# Substitutions in a minibinder for an SMP-30/gluconolactonase/LRE-like protein

The target is an SMP-30/Gluconolactonase/LRE-like region domain-containing protein from Alphaproteobacteria, or possibly one domain of it: MADFKVELFLKFEAEVAESPAWHPEHQALYWIDMHKHSFNRLATGTGTNTEWKLPVMPGSFVFRENGALISCRDGIYDFDFTSERFEKRIDPPYDSSIYRFNDGKCDRQGRLWVGTQPLELSDLGTRKAALYRYDGNRIDQVMEIDMANGLAFTADGRTMYRAETARREIFVYDFDGETGTPSNARILAQWSRGTGGAPDGATVDTEGGYWVALPAGETGGAIGRFTPDGTLDIRIDVPVPGPSMVAFGGPEMSTLYITTAQFPQLAGRPGSELSGSFFKVETGFRGVPEPVFRG

The starting design is an 87-residue minibinder: SERKELVIKQLKVALKKLRELYKEYKERGASEDKLKKLQDLINRVKDIKKEMESDDANEETYKKAKDLLTKVMFLYAYGDAYDPQVI

Co-folded model of the target and the binder:
Amino acid sequence: MADFKVELFLKFEAEVAESPAWHPEHQALYWIDMHKHSFNRLATGTGTNTEWKLPVMPGSFVFRENGALISCRDGIYDFDFTSERFEKRIDPPYDSSIYRFNDGKCDRQGRLWVGTQPLELSDLGTRKAALYRYDGNRIDQVMEIDMANGLAFTADGRTMYRAETARREIFVYDFDGETGTPSNARILAQWSRGTGGAPDGATVDTEGGYWVALPAGETGGAIGRFTPDGTLDIRIDVPVPGPSMVAFGGPEMSTLYITTAQFPQLAGRPGSELSGSFFKVETGFRGVPEPVFRG
Amino acid sequence: SERKELVIKQLKVALKKLRELYKEYKERGASEDKLKKLQDLINRVKDIKKEMESDDANEETYKKAKDLLTKVMFLYAYGDAYDPQVI
């Protein structure tokens, strides 16, 4: 078994950090914090940490030319890097008293894929959420889901992944980049509740490996790598119970950054004193730069 | 009422998920203490469902049901590390 050294990268007090993404030109890690209502940047060369407050809870973001597109409970917002202003671009395609946006990624053609979950966790299992595709002109519901997590697109643009957190399932789809159409849905991996953890935020490496955060495992939080055939071939223990998402970054796209969350339900678990801090690990794999929204 | 019927449906779903979780934990050899806590939780959901089905259900009953449903559905979604003291 390979020996991975997980290092404290940023001692920090994030509440629910999500959507880490590396900006290659800025040499900076960006993320949102759902509970702080913030969009954040850490320039790794200088260590400068910048926080921008949002008017509402964000669920995810993607980069766009000179900015970001941020999916918030009451709509999708533009953020401009030059003016540092937030402006709502569209209203949400759902009733925001019932649902909110969660995980989101661009496909290789620059369409935003963003899914939802019930705003109240008590509605899980009785209200279906959805995965949407947004190209800048229209936002379409593509499929029903329980909870949006683990979204990722392979480098060749021919495969889409997503996760069902509560069901401990990773789905894989053939993906037609010309039409933005997933098809041939199948379960890549599924596991019983217990020591495996719940699949949350994910990314891909250049070899088609799927890397996913696995918070809340009985033995602790971890990051897992699944091969294209669905084998869990790498499991990396994280020193906190609640890793939330992962992103490759660094000058060579070879560092795996790990965000974490302070979930009250995980308080008192081993390592929880460091919850909200970020970690990094050199895995020997390289990531795929996140495509920008082109709508 | 539609509100009452929705909450009763949610409690039924919660019971189904808790029984599935109990079976999974038992099959994996979970301790008797953990299984007892899951059974106590199942019983609490059954009791609240009975209260919701009664003619005496009021706003306090709805609040108790919602609070319990939130805890149960969190346990279902993330339950491997759930702290029994929170239930």
């Amino acid at each position: 078994m390979a020996d991975f050294k997980v290092e404290l990268f940023l001692k920090f007090e994030a509440e629910v950090a999500e959507s880490p993404a590396w900006h290659p030109e800025h040499q900076a890690l960006y993320w949102i914090d759902m509970h702080k209502h913030s969009f954040n940047r850490l320039a790794t060369g200088t260590g400068t940490n910048t926080e921008w407050k949002l008017p509402v809870m964000p669920g995810s973001f993607v980069f766009r030319e000179n900015g970001a597109l941020i999916s918030c409970r009451d709509g999708i917002y533009d953020f401009d890097f030059t003016s540092e202003r937030f402006e709502k671009r569209i209203d949400p395609p759902y009733d925001s008293s019932i649902y909110r946006f969660n995980d989101g990624k661009c496909d290789r053609q620059g369409r935003l894929w963003v899914g939802t979950q019930p705003l109240e966790l008590s509605d899980l299992g009785t209200r279906k959420a959805a995965l949407y595709r947004y190209d800048g002109n229209r936002i379409d519901q593509v499929m029903e889901i329980d909870m949006a997590n683990g979204l990722a697109f392979t480098a060749d643009g021919r495969t889409m992944y997503r996760a069902e957190t509560a069901r401990r399932e990773i789905f894989v789809y053939d993906f037609d980049g010309e039409t933005g159409t997933p098809s041939n849905a199948r379960i890549l991996a599924q596991w019983s509740r217990g020591t495996g953890g719940a699949p949350d935020g994910a990314t891909v490496d250049t070899e088609g490996g799927y890397w996913v955060a696995l918070p809340a495992g009985e033995t602790g939080g971890a990051i897992g790598r699944f091969t294209p055939d669905g084998t869990l071939d790498i499991r990396i223990d994280v020193p906190v119970p609640g890793p939330s998402m992962v992103a490759f970054g660094g000058p060579e796209m070879s560092t795996l950054y790990i965000t974490t969350a302070q979930f009250p339900q995980l308080a008192g678990r081993p390592g929880s004193e460091l919850s909200g801090s970020f970690f990094k690990v050199e895995t020997g794999f390289r990531g795929v730069p996140e495509p920008v929204f082109r709508g | 009422s539609e509100r009452k019927e929705l909450v009763i449906k949610q409690l039924k779903v919660a019971l189904k998920k808790l029984r599935e979780l109990y079976k999974e934990y038992k099959e994996r050899g979970a301790s008797e203490d953990k299984l007892k806590k899951l059974q106590d939780l199942i019983n609490r959901v059954k009791d609240i469902k009975k209260e919701m089905e009664s003619d005496d259900a009021n706003e306090e009953t709805y609040k108790k049901a919602k609070d319990l449903l939130t805890k149960v559905m969190f346990l279902y979604a993330y339950g491997d590390a759930y702290d029994p003291q929170v239930i």

Every structure and binding effect here is predicted by computer, with nothing measured in a laboratory.

At the start, binder helices 1 and 3 lie against target residues Leu121 to Thr126. The end of helix 3 and the following loop reach the target's Ala166, Ala216 and three arginines: Arg168, Arg193 and Arg269. Throughout, residues numbered above 100 are the target's, and the rest are the binder's. Each mutant is made from, and compared with, the best design so far, called the current lead.

Mutant 1. K66S with A77D is predicted to be a far weaker binder than the starting design. Lys66 originally grazes Glu120 and Ser122, while Ala77 rests on Ala166 and hydrogen-bonds through its backbone to Arg168. The mutant cannot be placed reliably, so its contacts are unknown. Pressing a carboxylate against nonpolar Ala166 may be costly, though losing the lysine could also matter.

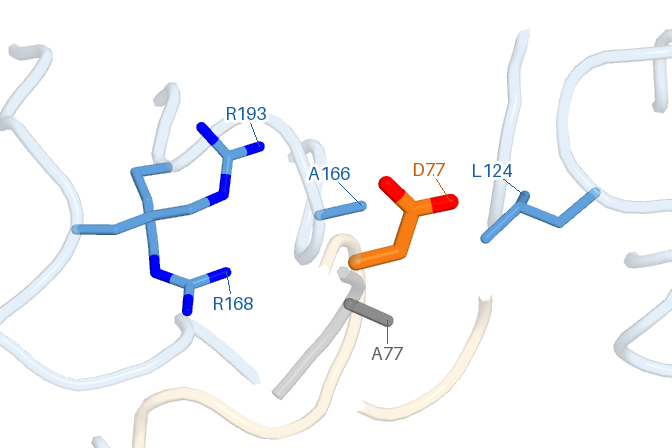
A77D laid onto the earlier design's pose near Ala166 and Arg168, with the old side chain gray, the new one orange and target residues blue. Only one of the repeated predictions is pictured each time, with dashes for its possible hydrogen bonds; the text follows the consensus of the predictions, so the two can differ.

Mutant 2. The binder bearing K17A and T70S is expected to stick better than the current lead. Position 17, in helix 1, has no lasting target contact in either form. In helix 3, Thr70 brushes Leu121 and Ser122, and serine brushes only Ser122. These contacts do not explain the gain. Both substitutions carry forward.

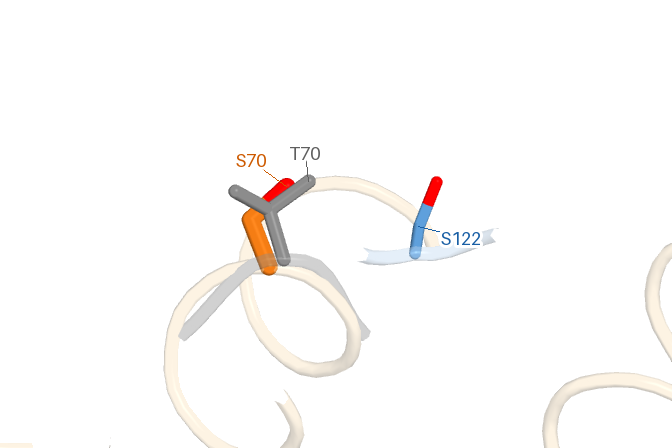
T70S beside target Ser122.

Mutant 3. On this prediction, E24W with D80M makes binding far weaker. Glu24, in helix 1, forms a salt bridge with Arg193, and the loop's Asp80 forms one with Arg168 while hydrogen-bonding to the backbone of Gly194 and Gly197. Tryptophan instead leans on Ser192 and Arg193, methionine moves to Gln265, and the pose shifts. Removing two acids from an arginine-rich site is a plausible cause.

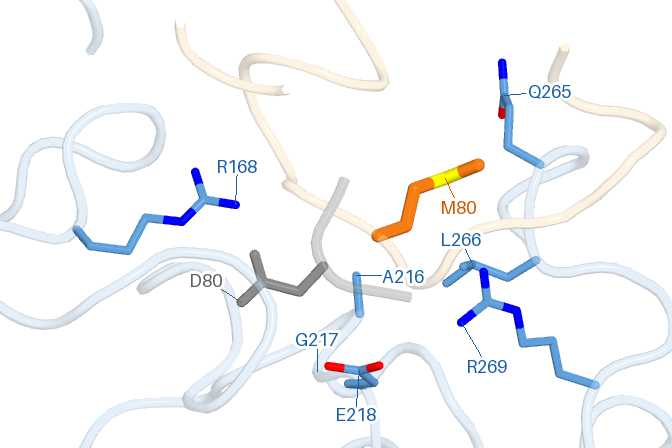
D80M with target Arg168, Gly217 and Gln265.

Mutant 4. Calculations indicate that R28L with D80E is roughly neutral toward complex formation. Leu28, in helix 1, keeps the arginine's contact with Gly194 and adds Thr195. Glu80 gives up the Arg168 salt bridge and only skims Ala216, Glu218 and Arg269. Perhaps retaining the negative charge is enough, or the leucine offsets a loss. The current lead stays.

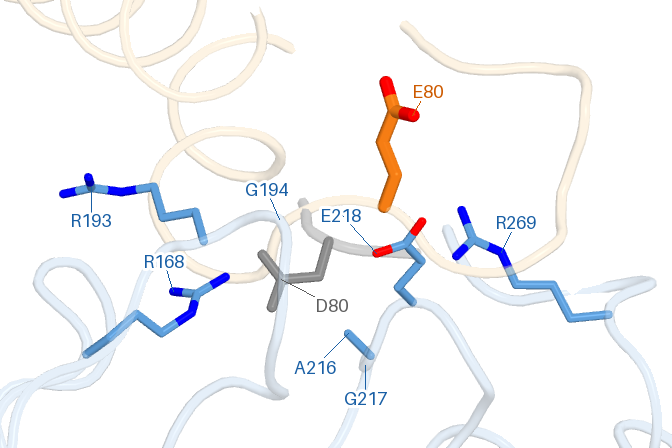
D80E with target Arg168, Ala216, Glu218 and Arg269.

Mutant 5. Q10N and L69A together yield a tighter binder in the model. In helix 1, the shorter Asn10 keeps glutamine's hydrogen bond to Asp123 and adds others to Thr126 and the Ser122 backbone. In helix 3, Ala69 settles against Ser122, which leucine hardly reaches, and Ser70 gains a hydrogen bond to the same backbone. Smaller side chains may let both helices sit closer. The pair is kept.

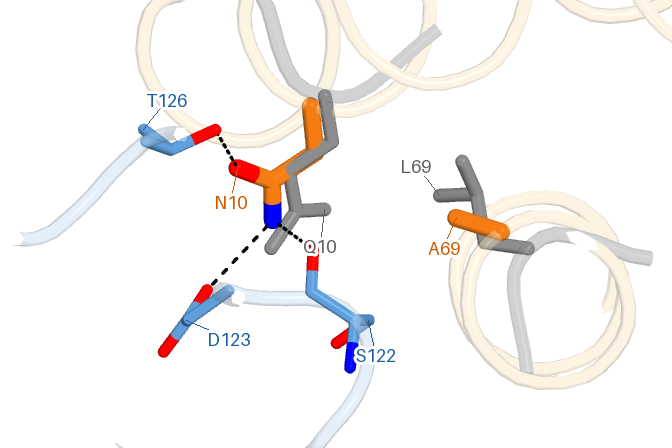
Q10N and L69A with target Ser122, Asp123 and Thr126.

Mutant 6. Against the current lead, the mutant with V13H and K66D loses heavily on predicted affinity. His13, in helix 1, keeps valine's contact with Gly125 and adds Thr126. Asp66 grazes Ser122 as lysine does, but Ser70 loses its hydrogen bond. The larger ring may disturb the fit, or the new acid may be unwelcome near Glu120 and Asp123.

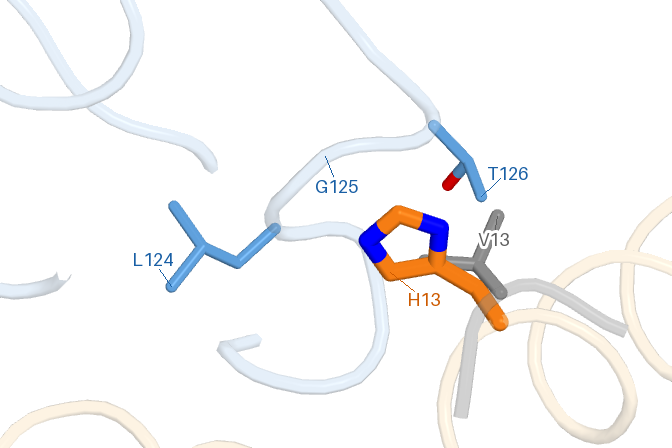
V13H with target Leu124, Gly125 and Thr126.

Mutant 7. A69E with D80N is computed to be a far weaker binder. In the current lead, Ala69 sits against Ser122 and Asp80 pairs with Arg168, but the mutant has no trustworthy bound structure. Crowding at position 69 and loss of charge at position 80 are both possible reasons.

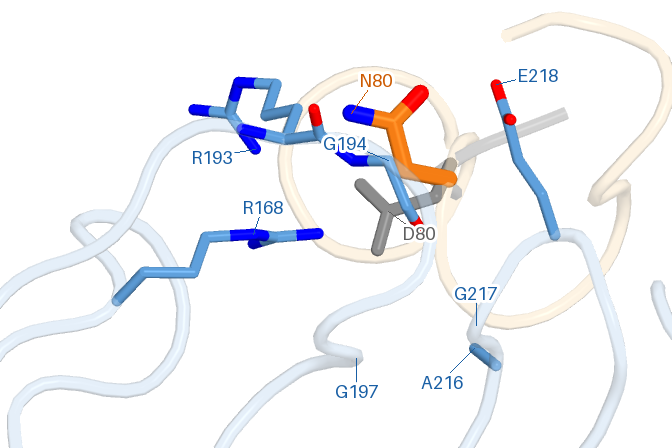
D80N laid onto the earlier design's pose, near target Arg168, Arg193 and Gly194.

Mutant 8. The binder bearing E24Q and S70L is predicted to stick about as well as the current lead. Gln24 trades the Arg193 salt bridge for a hydrogen bond to that residue's backbone. Leu70 trades serine's hydrogen bond for packing against Leu121 and Ser122, while Met73 gains contact with Ser122 and Ala69 loses it. The exchanges may cancel out, and neither substitution is kept.

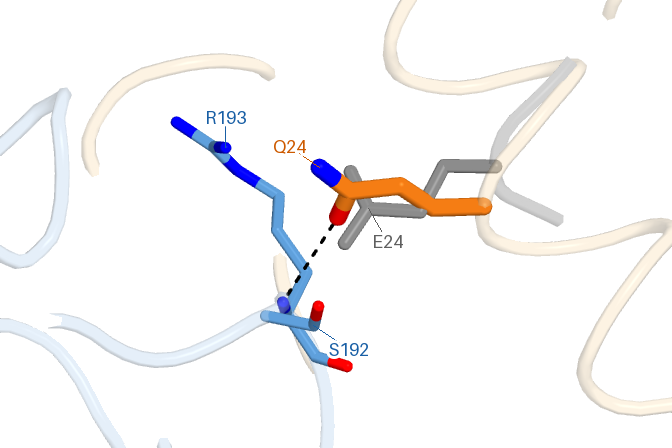
E24Q with target Ser192 and Arg193.

Mutant 9. K37Q with Y82V would, on this prediction, make binding stronger. Position 37, in helix 2, has no persistent target contact either way. In the loop, Tyr82 lies against Glu218, whereas valine meets Gln265, which Val86 lets go. Tyr78 gains packing with Ala198, and Ala81 with Ala216, suggesting a better-seated loop. Both substitutions join the current lead.

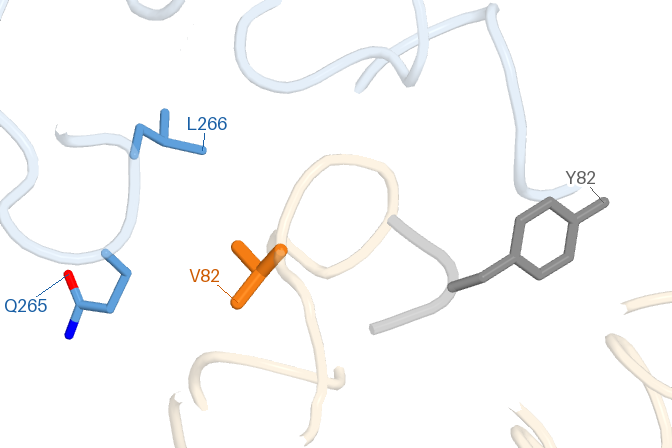
Y82V near target Gln265 and Leu266, with the old binder laid onto the new pose.

Mutant 10. S70E, L75F and A77L are together calculated to be about neutral toward complex formation. All lie in helix 3. Leu77 extends alanine's reach from Ala166 to Met147 and Thr165, but Tyr78 loses Thr165. Glu70 still touches Ser122 without serine's hydrogen bond, and position 75 stays off the interface. Gains and losses seem to balance, so the current lead stands.

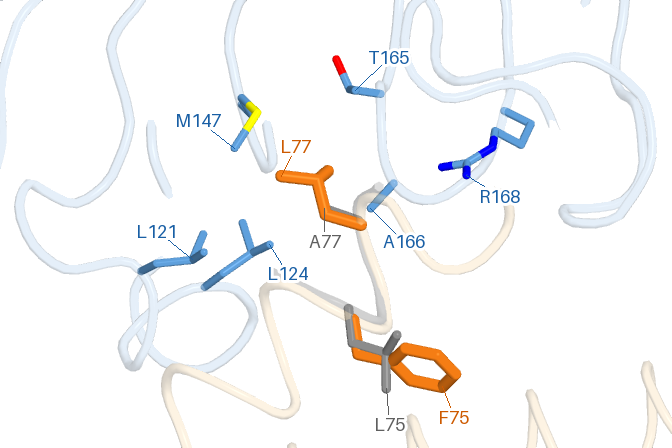
A77L and L75F with target Met147, Thr165, Ala166 and Arg168.

Mutant 11. Applying K9M, V13M and K66Q yields a looser modelled binder. The helix 1 methionines touch the same partners as before, Thr126 and Gly125 respectively. Lys66, which by now forms a salt bridge with Glu120, becomes a glutamine that just brushes Ser122. That loss may outweigh new contacts from Arg28 to Gly194 and from Asp80 to Gly197.

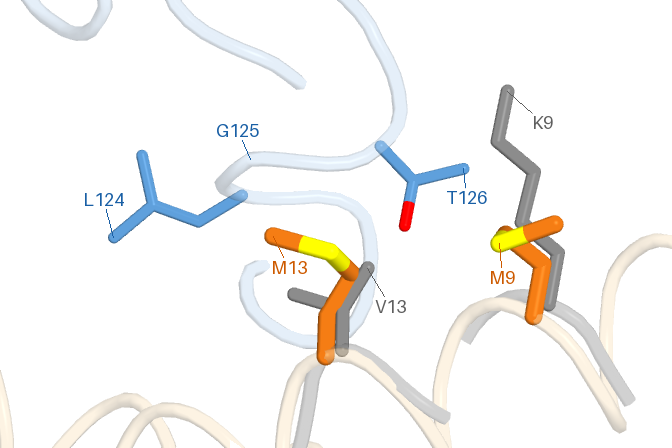
V13M and K9M with target Leu124, Gly125 and Thr126.

Mutant 12. The combination of S70F and A81D loses by a wide margin on computed affinity. Phe70 meets Leu121 but gives up serine's hold on Ser122. In the loop, Ala81 nestles against Ala216 with a backbone-to-backbone hydrogen bond, whereas aspartate lies against Glu218. Lost hydrogen bonds and neighboring acids could both contribute, despite Arg28 gaining contact with Gly194.

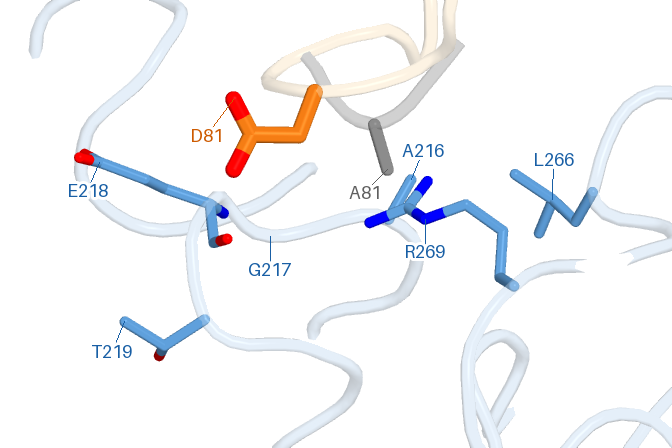
A81D with target Ala216, Glu218 and Arg269.

Mutant 13. With K66Y, S70E and F74L, the design is a weaker predicted binder. Tyr66 replaces the Glu120 salt bridge with a hydrogen bond and packing. Glu70 hydrogen-bonds to the backbone of Leu121 as well as Ser122, but brings its charge close to Glu120. Further along helix 3, Leu74 keeps Leu121 and Gln265 but loses phenylalanine's contact with Phe263. Swapping attraction for repulsion at Glu120 may be part of the cost.

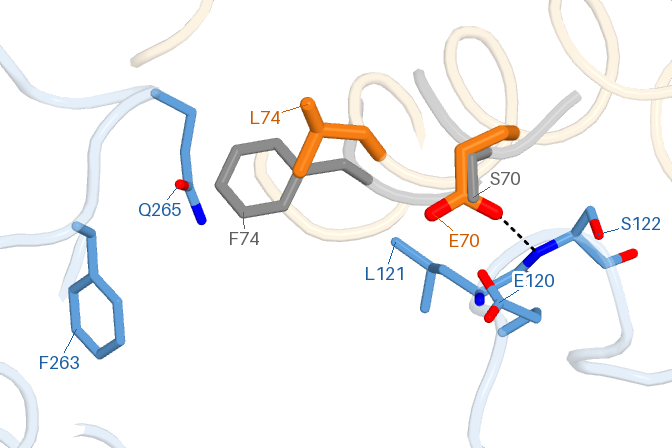
S70E and F74L with target Glu120, Leu121, Ser122 and Phe263.

Mutant 14. The binder bearing A69L, D80G and A81V is expected to stick far worse than the current lead. Leu69 still meets Ser122, though Ser70 loses its packing there. Gly80 keeps none of aspartate's contacts, including the Arg168 salt bridge, and Val81 leaves Ala216 to graze Glu218 and Arg269. The loop appears to lose much of its grip.

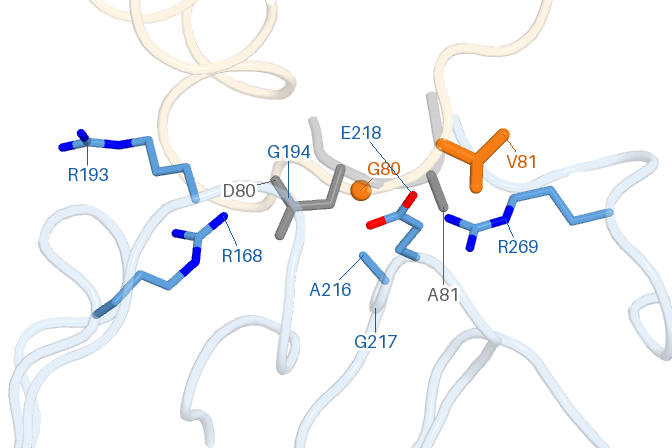
D80G and A81V with target Arg168, Ala216, Glu218 and Arg269.

Mutant 15. On this prediction, M52L, A77I and G79P make binding stronger. Ile77 preserves alanine's contacts with Ala166 and Arg168 and adds nonpolar packing with Leu121 and Leu124. Gly79 only skims Arg168, whereas proline rests on Arg193 and may stiffen the loop. Position 52, in helix 2, stays off the interface. Lys66 gains bonds to Ser122 and Asp123, and the Asp80 backbone gains one to Arg269, while Phe74 loses Phe263 and Tyr78 loses Thr165. All three substitutions are kept, their separate contributions unknown.

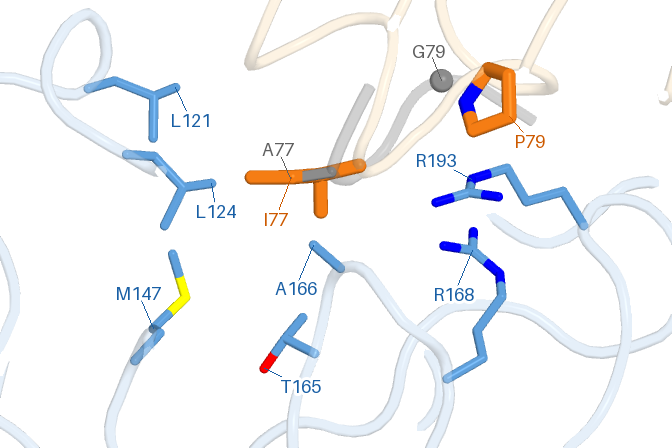
A77I and G79P with target Leu121, Leu124, Ala166 and Arg193.

Mutant 15 is the best design overall, predicted to bind far better than the start. It carries Q10N, K17A, K37Q, M52L, L69A, T70S, A77I, G79P and Y82V.

Its sequence is: SERKELVIKNLKVALKALRELYKEYKERGASEDKLKQLQDLINRVKDIKKELESDDANEETYKKAKDLASKVMFLYIYPDAVDPQVI

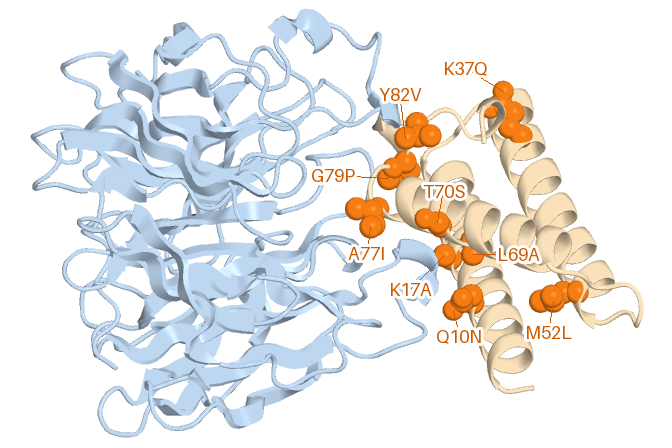
The final complex, with the target pale blue, the binder pale orange and side chains that differ from the start as orange spheres.

What does this target want from a binder? Since substitutions always come in groups here, each preference is an inference. Along target residues 120 to 126, the predictions favor compact side chains: Asn10 for hydrogen bonds, with Val13, Ala69 and Ser70 for a close fit, although position 70 tolerates larger residues in some combinations. They also favor a positive Lys66 near Glu120 and Asp123, and every mutant replacing it fares worse. Nonpolar Met73, Phe74 and Ile77 cover the patch around Leu121 and Leu124, while Tyr76 and a polar residue at position 24 engage Arg193.

In the binder's loop, the predictions favor Tyr78 for packing, a rigid Pro79, an acid at position 80, a small Ala81 and Val82. The charge at position 80 may matter more than a particular partner, since the Arg168 salt bridge is absent from both the glutamate mutant and the final design. The predictions argue against removing that acid, enlarging Val13 or Ala81, or placing acids at binder positions 66, 69, 77 or 81.